# Nanobody side chains at the surface of an ArsR-family regulator

The target was a bacterial transcriptional regulator of the ArsR family. The site combined helical surfaces with neighbouring loops, including an acidic one, and the binder was a 123-residue nanobody (VHH).

Target sequence: MIIDHREATLARQCGHPCLEQVRLGDVLAALSDPVRLSIMCALSDGEERAWGDFCEPVAKSTLSHHMKVLREAGLIVTRHEGTRCFVRRRDEVDEIYPDLVSTVLSLAHRERNAKEGA

Starting nanobody: QVQLVETGGGLVQAGGSLRLSCAASGSITNNYAMGWFRQAPGKEREFVATILLGLDKTYYADSVKGRFTISRDNGKNMVYLQMHSLKPEDTAIYYCAAGRFGSARRPGRIDYWGQGTQVTVSS

Computed backbone of the complex, before any changes:
Amino acid sequence: MIIDHREATLARQCGHPCLEQVRLGDVLAALSDPVRLSIMCALSDGEERAWGDFCEPVAKSTLSHHMKVLREAGLIVTRHEGTRCFVRRRDEVDEIYPDLVSTVLSLAHRERNAKEGA
Amino acid sequence: QVQLVETGGGLVQAGGSLRLSCAASGSITNNYAMGWFRQAPGKEREFVATILLGLDKTYYADSVKGRFTISRDNGKNMVYLQMHSLKPEDTAIYYCAAGRFGSARRPGRIDYWGQGTQVTVSS
């Protein structure tokens, strides 16, 4: 595992754990919620998204809660630019837990499809 | 070990269409994205399109949205790039690529590359 200067700087920013402090239990707990799974799916191409681009059927305060949980688990990176907030998947977690996030998302997708496509 | 083999490149007139195919030999799990990058002379390799295999989600570079469509065969390691309304600026070597979710848009994070196939769009 390699921690670059960007990751060290990020860990000192509010609410982003350093990669060495990312814990499996926190990651799994963060991924146990349908809204958070949907957010992670939307971020799965690695592209940064504006916060307002998420079409979740939840209130803004609830969306902020979900983002906080994901950020504190180490799964996303948030960035502010003026009054706008942006979010991306934190790819560096994949170096700690190879295939964990993608496997959970793929299994959740398969489970949802089995219920919908009889 | 995975090998990616592209086919379908060639010369086409502007406004024309072309279909690229990529066959993967070996095991690619549903944790992977398969997709396409391209490199024009004197430029860096750039993302074109990808499909996240386990999610069946597709993503496109802004420059190709509405003109290109990525698809896959069900249960097979075959990915296609259907290109319509081709422009001279689409001229490039097109590479099939396989990488993990979250990294599929970044060339430095791609695990497997094809040899590339030339697409030339004449005006």

All structures and binding outcomes were computed, not measured. Residues are numbered sequentially along each chain, not by an antibody scheme. Each trial changed the running best, initially the starting nanobody, and was compared with it.

## The CDR loops across the site

In trial 1, F101I weakened the predicted association with the target. The binder's Phe101, in CDR3, had rested against target Ser102, whereas the isoleucine variant could not be placed reliably. A branched aliphatic side chain probably covered this surface less well than a flat ring.

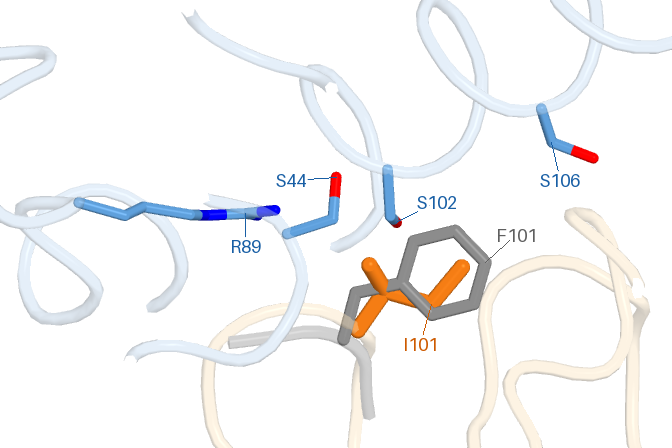
F101I near target Ser44, Arg89, Ser102 and Ser106; in the close-ups, old side chains are gray, new ones orange and target residues blue. In every panel, a dashed line is a polar contact in that particular model; the text follows the consensus of the predictions, so the two can differ.

Trial 2 combined D56F, Y59A and S103G, and the computed effect on binding was negative. In CDR2, Tyr59 had lain against target Asp45 and Asp56 had grazed target His109, while Ser103 in CDR3 had just reached target Asp91. The variant had no dependable pose. Removing the tyrosine ring was a plausible cause, but the changes were not separated.

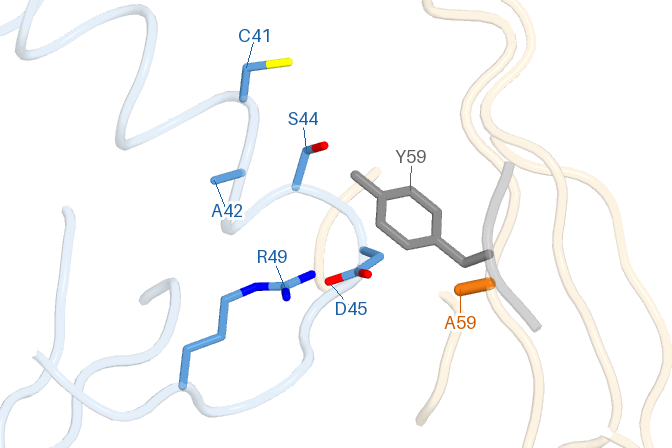
Y59A with target Cys41, Ala42, Ser44, Asp45 and Arg49.

In trial 3, modeling suggested that the binder gained affinity upon N30D and Y59F. In CDR1, Asn30 had made a backbone hydrogen bond with target Ser106; the negatively charged Asp30 formed a salt bridge with target Arg110. Phe59 kept the ring contact with target Asp45, and binder Lys57 came to rest on target Cys41. The new charge pair may have helped, although neither change was tested alone. Both entered the running best.

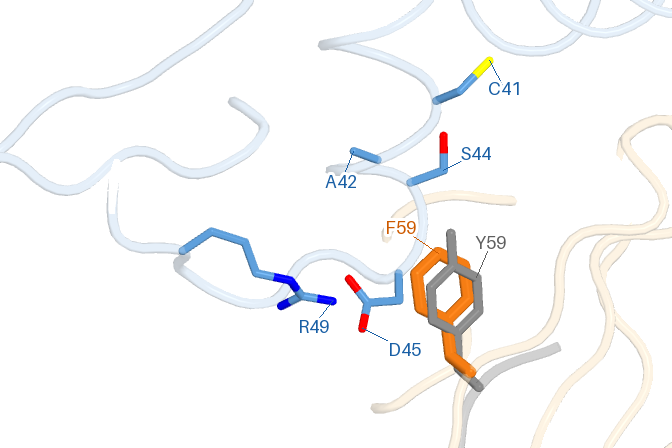
Y59F with target Cys41, Ala42, Ser44, Asp45 and Arg49.

Trial 4 introduced D30N, L52I and G54V, which together weakened modelled binding. Asn30 lost the bridge to target Arg110, and Ile52 only brushed target Ser44, where leucine had sat firmly. Val54 pressed against target Ser106, which glycine had scarcely reached. Elsewhere, binder Leu55 left target Cys41, while binder Phe101 reached target Ser44 and Leu105 and binder Ser103 hydrogen-bonded to target Asp91. The added contacts apparently did not offset the losses.

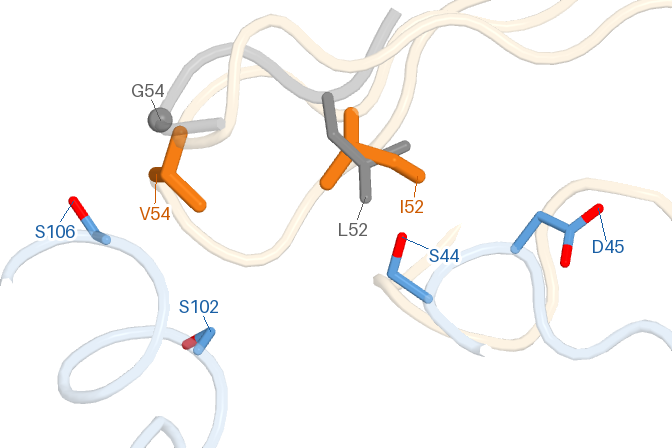
G54V and L52I with target Ser44, Asp45, Ser102 and Ser106.

## CDR3 and CDR2 along the target helix

For F101W with G102K, in trial 5, the predicted outcome was a gain. Where Phe101 had contacted target Ser102, the larger tryptophan ring also covered target Ser44 and Leu105. Gly102 had shared a backbone hydrogen bond with target Ser44; Lys102 instead lay along target Asp91 and formed a salt bridge with target Asp94, matching a positive charge to an acidic patch. Binder Asp56 also gained a hydrogen bond to target His109, and binder Lys57 met target Ala42. Both changes were carried forward.

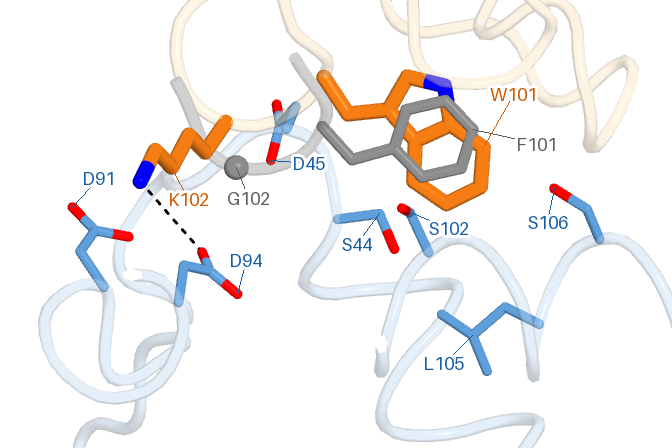
F101W and G102K with target Ser44, Asp45, Asp91, Asp94, Ser102, Leu105 and Ser106.

In trial 6, L55F and W101F left the nanobody a much weaker binder in the prediction. Leu55, in CDR2, had nestled against target Cys41, Leu105 and His109, with a backbone hydrogen bond to the histidine. No reliable complex emerged. A rigid ring may have fitted that spot poorly, but the simultaneous loss of tryptophan could also have explained the result.

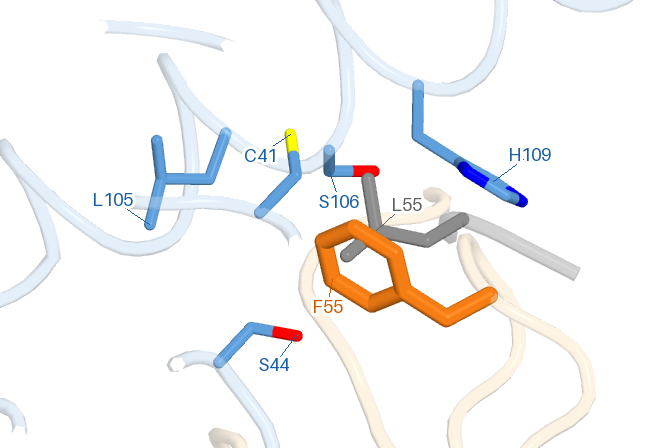
L55F with target Cys41, Ser44, Leu105, Ser106 and His109.

## CDR2 and its neighbouring loops

In trial 7, D56G greatly weakened the computed association. The change removed the aspartate side chain from a position that had hydrogen-bonded to target His109, and the variant's placement became uncertain. Loss of that bond or added loop flexibility may have contributed, at least in this sequence background.

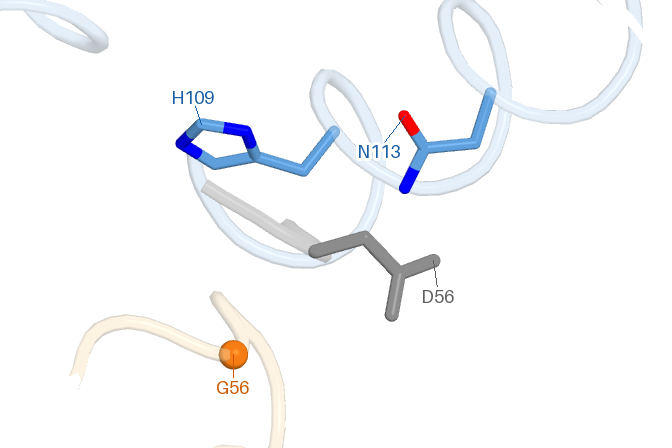
D56G with target His109 and Asn113.

Trial 8 combined D56G with F59Y and I110M, and the predicted effect on binding was positive. Gly56 made no lasting contact, and CDR3 position 110 made none before or after. Phe59 had touched target Ala42, Asp45 and Arg49, of which Tyr59 kept only Asp45. Binder Asn31 gained contact with target Asp99, but binder Lys57 left target Cys41 and Ala42, and binder Arg105 lay less closely against target Asp45.

These contacts did not explain the gain. The contrast with trial 7 indicated that the effect of D56G depended on the accompanying changes, and that the bond from position 56 to the target was dispensable here. All three changes joined the running best.

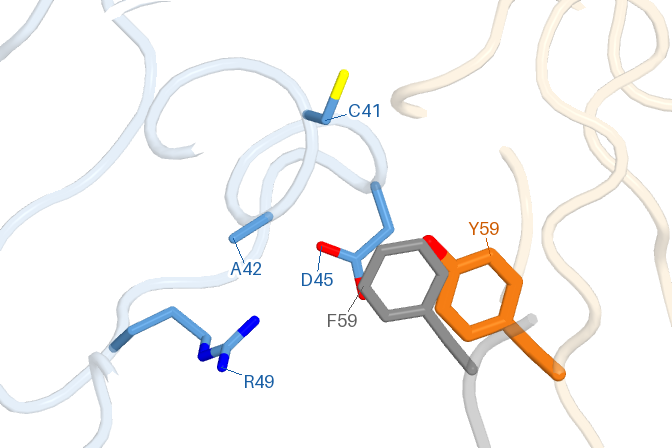
F59Y with target Cys41, Ala42, Asp45 and Arg49.

In trial 9, modeling suggested that the binder lost much of its affinity upon D30Q, L52F and G54Y. Asp30 had by then only skimmed target Ser106 and Arg110, Leu52 had leaned on target Ser44, and Gly54 had lightly touched target Ser106 and His109. The variant yielded no trustworthy pose. The new rings may have crowded CDR2 against the target, though the lost charge at position 30 could not be excluded.

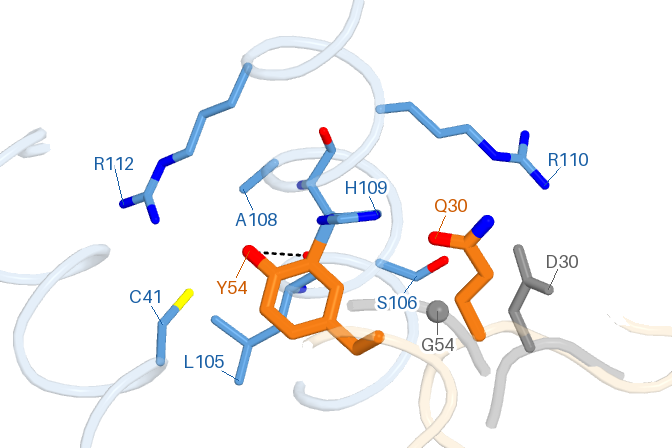
G54Y and D30Q with target Cys41, Leu105, Ser106, Ala108, His109, Arg110 and Arg112.

## The middle of CDR3

Trial 10 made W101F alone, which sharply weakened predicted binding. Trp101 had spanned target Ser44, Ser102 and Leu105, and with phenylalanine the complex could not be modelled with confidence. Together with trial 1, this suggested that the surface favored a broad aromatic side chain. It also meant that L55F need not have caused the loss in trial 6.

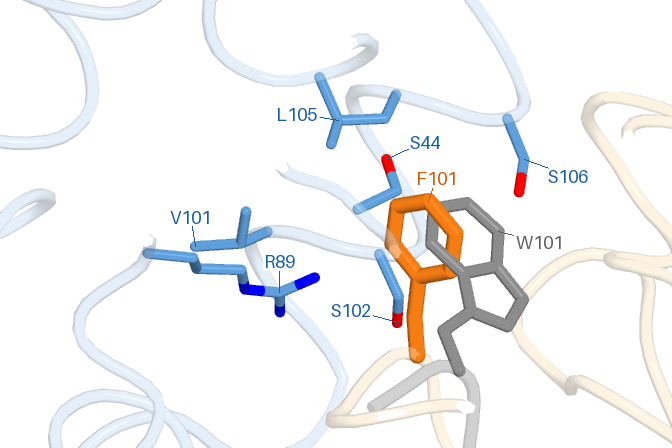
W101F with target Ser44, Arg89, Val101, Ser102, Leu105 and Ser106.

For S103A, in trial 11, the modelled outcome was a gain. Neither serine nor alanine held a steady contact with the target, so direct interactions offered no explanation. An effect on CDR3 shape was possible but not shown. Ala103 was kept in the running best.

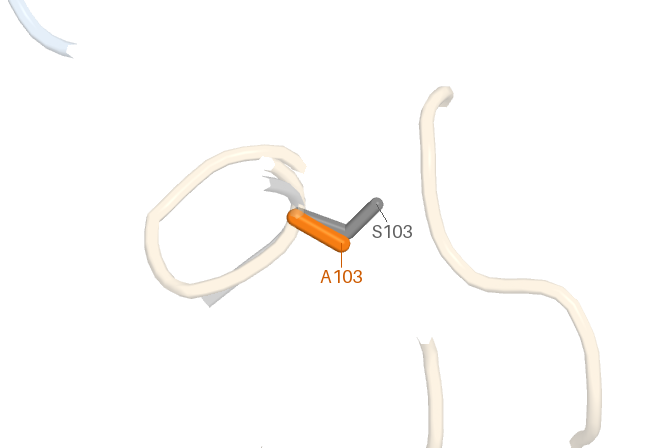
S103A, with no target residue close enough to be drawn.

## The acidic loops and surrounding helices

In trial 12, Y59S left the nanobody a weaker binder by prediction. Serine hardly reached target Asp45, which the tyrosine ring had covered. In the binder's CDR3, Ala104 lost contact with that aspartate, Arg105 lost its salt bridge to it, and Arg106 lost its bridge to target Glu47. Binder Lys57 settled against target Ala42 and Asp45, close to the like-charged target Arg49. The ring therefore seemed to support the surrounding charge pairs as well as its own contact.

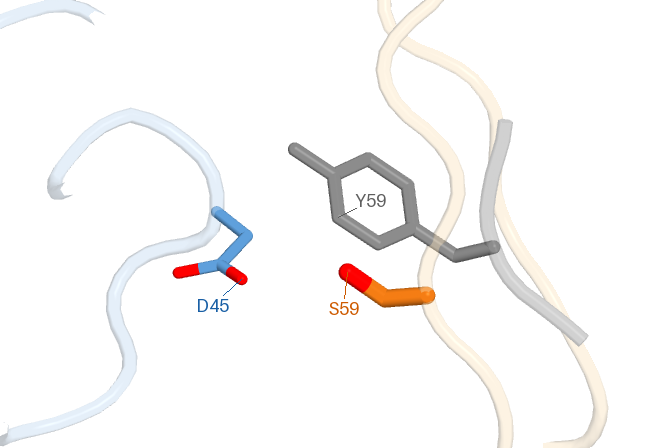
Y59S with target Asp45.

In trial 13, L55P and K102H markedly weakened the computed association. Leu55 had contacted target Cys41, Leu105 and His109, and Lys102 had lain along target Asp91; the variant had no reliable placement. Proline restricts the backbone and lacks leucine's reach, while histidine is shorter than lysine and mostly uncharged. Either change could have been responsible.

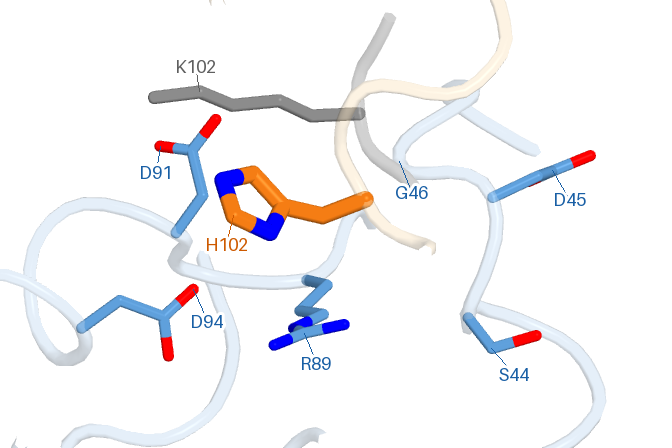
K102H with target Ser44, Asp45, Gly46, Arg89, Asp91 and Asp94.

Trial 14 paired N31H with Y59R, and the expected effect on binding was strongly negative. Asn31, in CDR1, had sat against target Asp99 and hydrogen-bonded to target Ser102 and Thr103, while Tyr59 had covered target Asp45. No convincing pose remained. Histidine may have been too bulky for the asparagine's bonds, and arginine may have been a poor substitute for the ring despite the nearby negative charge.

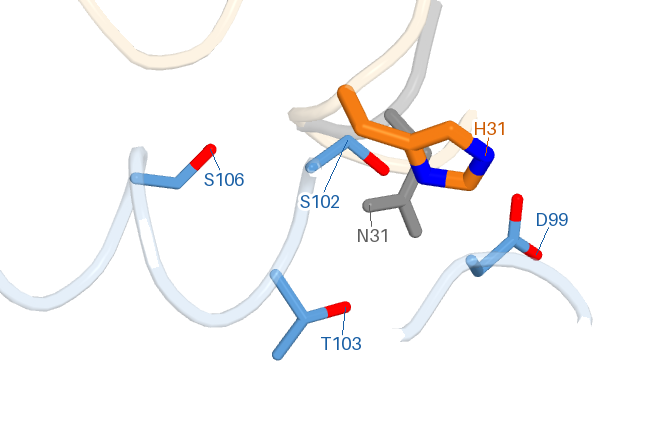
N31H, laid onto the earlier design's pose, with target Asp99, Ser102, Thr103 and Ser106.

In trial 15, modeling suggested a large loss of affinity upon R105N. The binder's Arg105 had formed a salt bridge with target Asp45 and stretched along target Glu47, and the variant could not be positioned reliably. A short, neutral asparagine presumably lacked the reach and charge that this acidic loop favored.

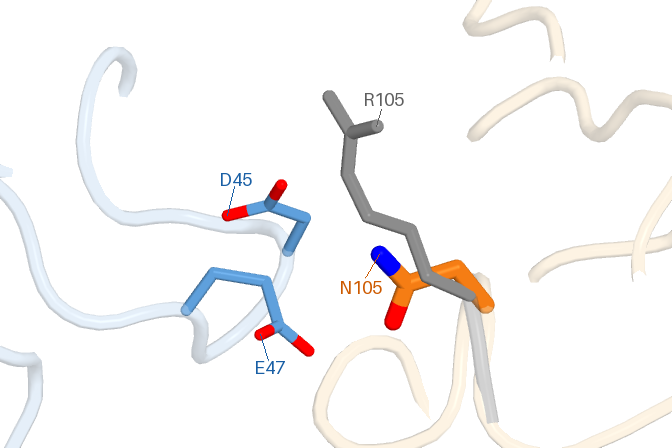
R105N, laid onto the earlier design's pose, with target Asp45 and Glu47.

## The resulting interface

The best design overall came from trial 11. It carried N30D, D56G, F101W, G102K, S103A and I110M, with position 59 returned to tyrosine. Its interface was modelled with confidence, and its predicted binding was far better than that of the starting nanobody.

Final nanobody: QVQLVETGGGLVQAGGSLRLSCAASGSITDNYAMGWFRQAPGKEREFVATILLGLGKTYYADSVKGRFTISRDNGKNMVYLQMHSLKPEDTAIYYCAAGRWKAARRPGRMDYWGQGTQVTVSS

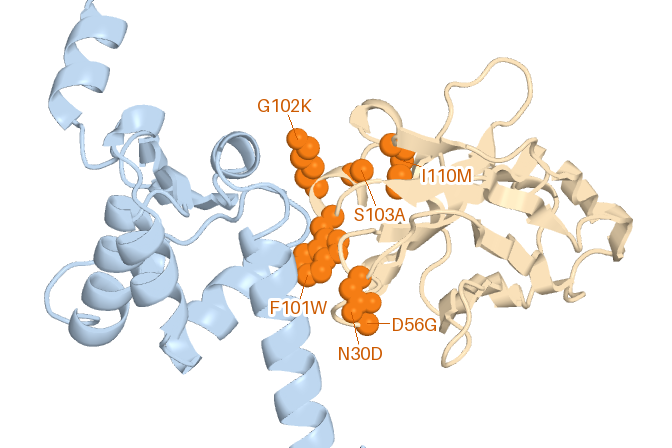
The final complex, with the target pale blue, the binder pale orange and side chains that differ from the start as orange spheres.

## What the target favored

The predictions most clearly favored tryptophan at binder position 101, across target Ser44, Ser102 and Leu105; an aromatic ring at 59, over target Asp45; and a long, positive side chain at 105, beside target Asp45 and Glu47. Single changes supported each preference.

Other features rested on contacts or combined changes. Binder Leu52 and Leu55 supplied aliphatic surface at target Ser44 and at target Cys41, Leu105 and His109, respectively. Binder Asn31 offered compact hydrogen bonding to target Ser102 and Thr103, and binder Asp30 paired with target Arg110, though not in every model. Binder Arg100, Lys102 and Arg106 brought positive side chains to target Asp99, Asp91 and Glu47, respectively. Alanine was preferred to serine at binder position 103 for reasons that remained unclear.

The predictions argued against shrinking binder residues 59 or 101 and against a short, neutral residue at 105. Less firmly, they disfavored bulk at 54 and replacements at 31, 52 or 55. Glycine at 56 was favored only in combination with Tyr59 and Met110, so it should not be assumed to transfer to another design.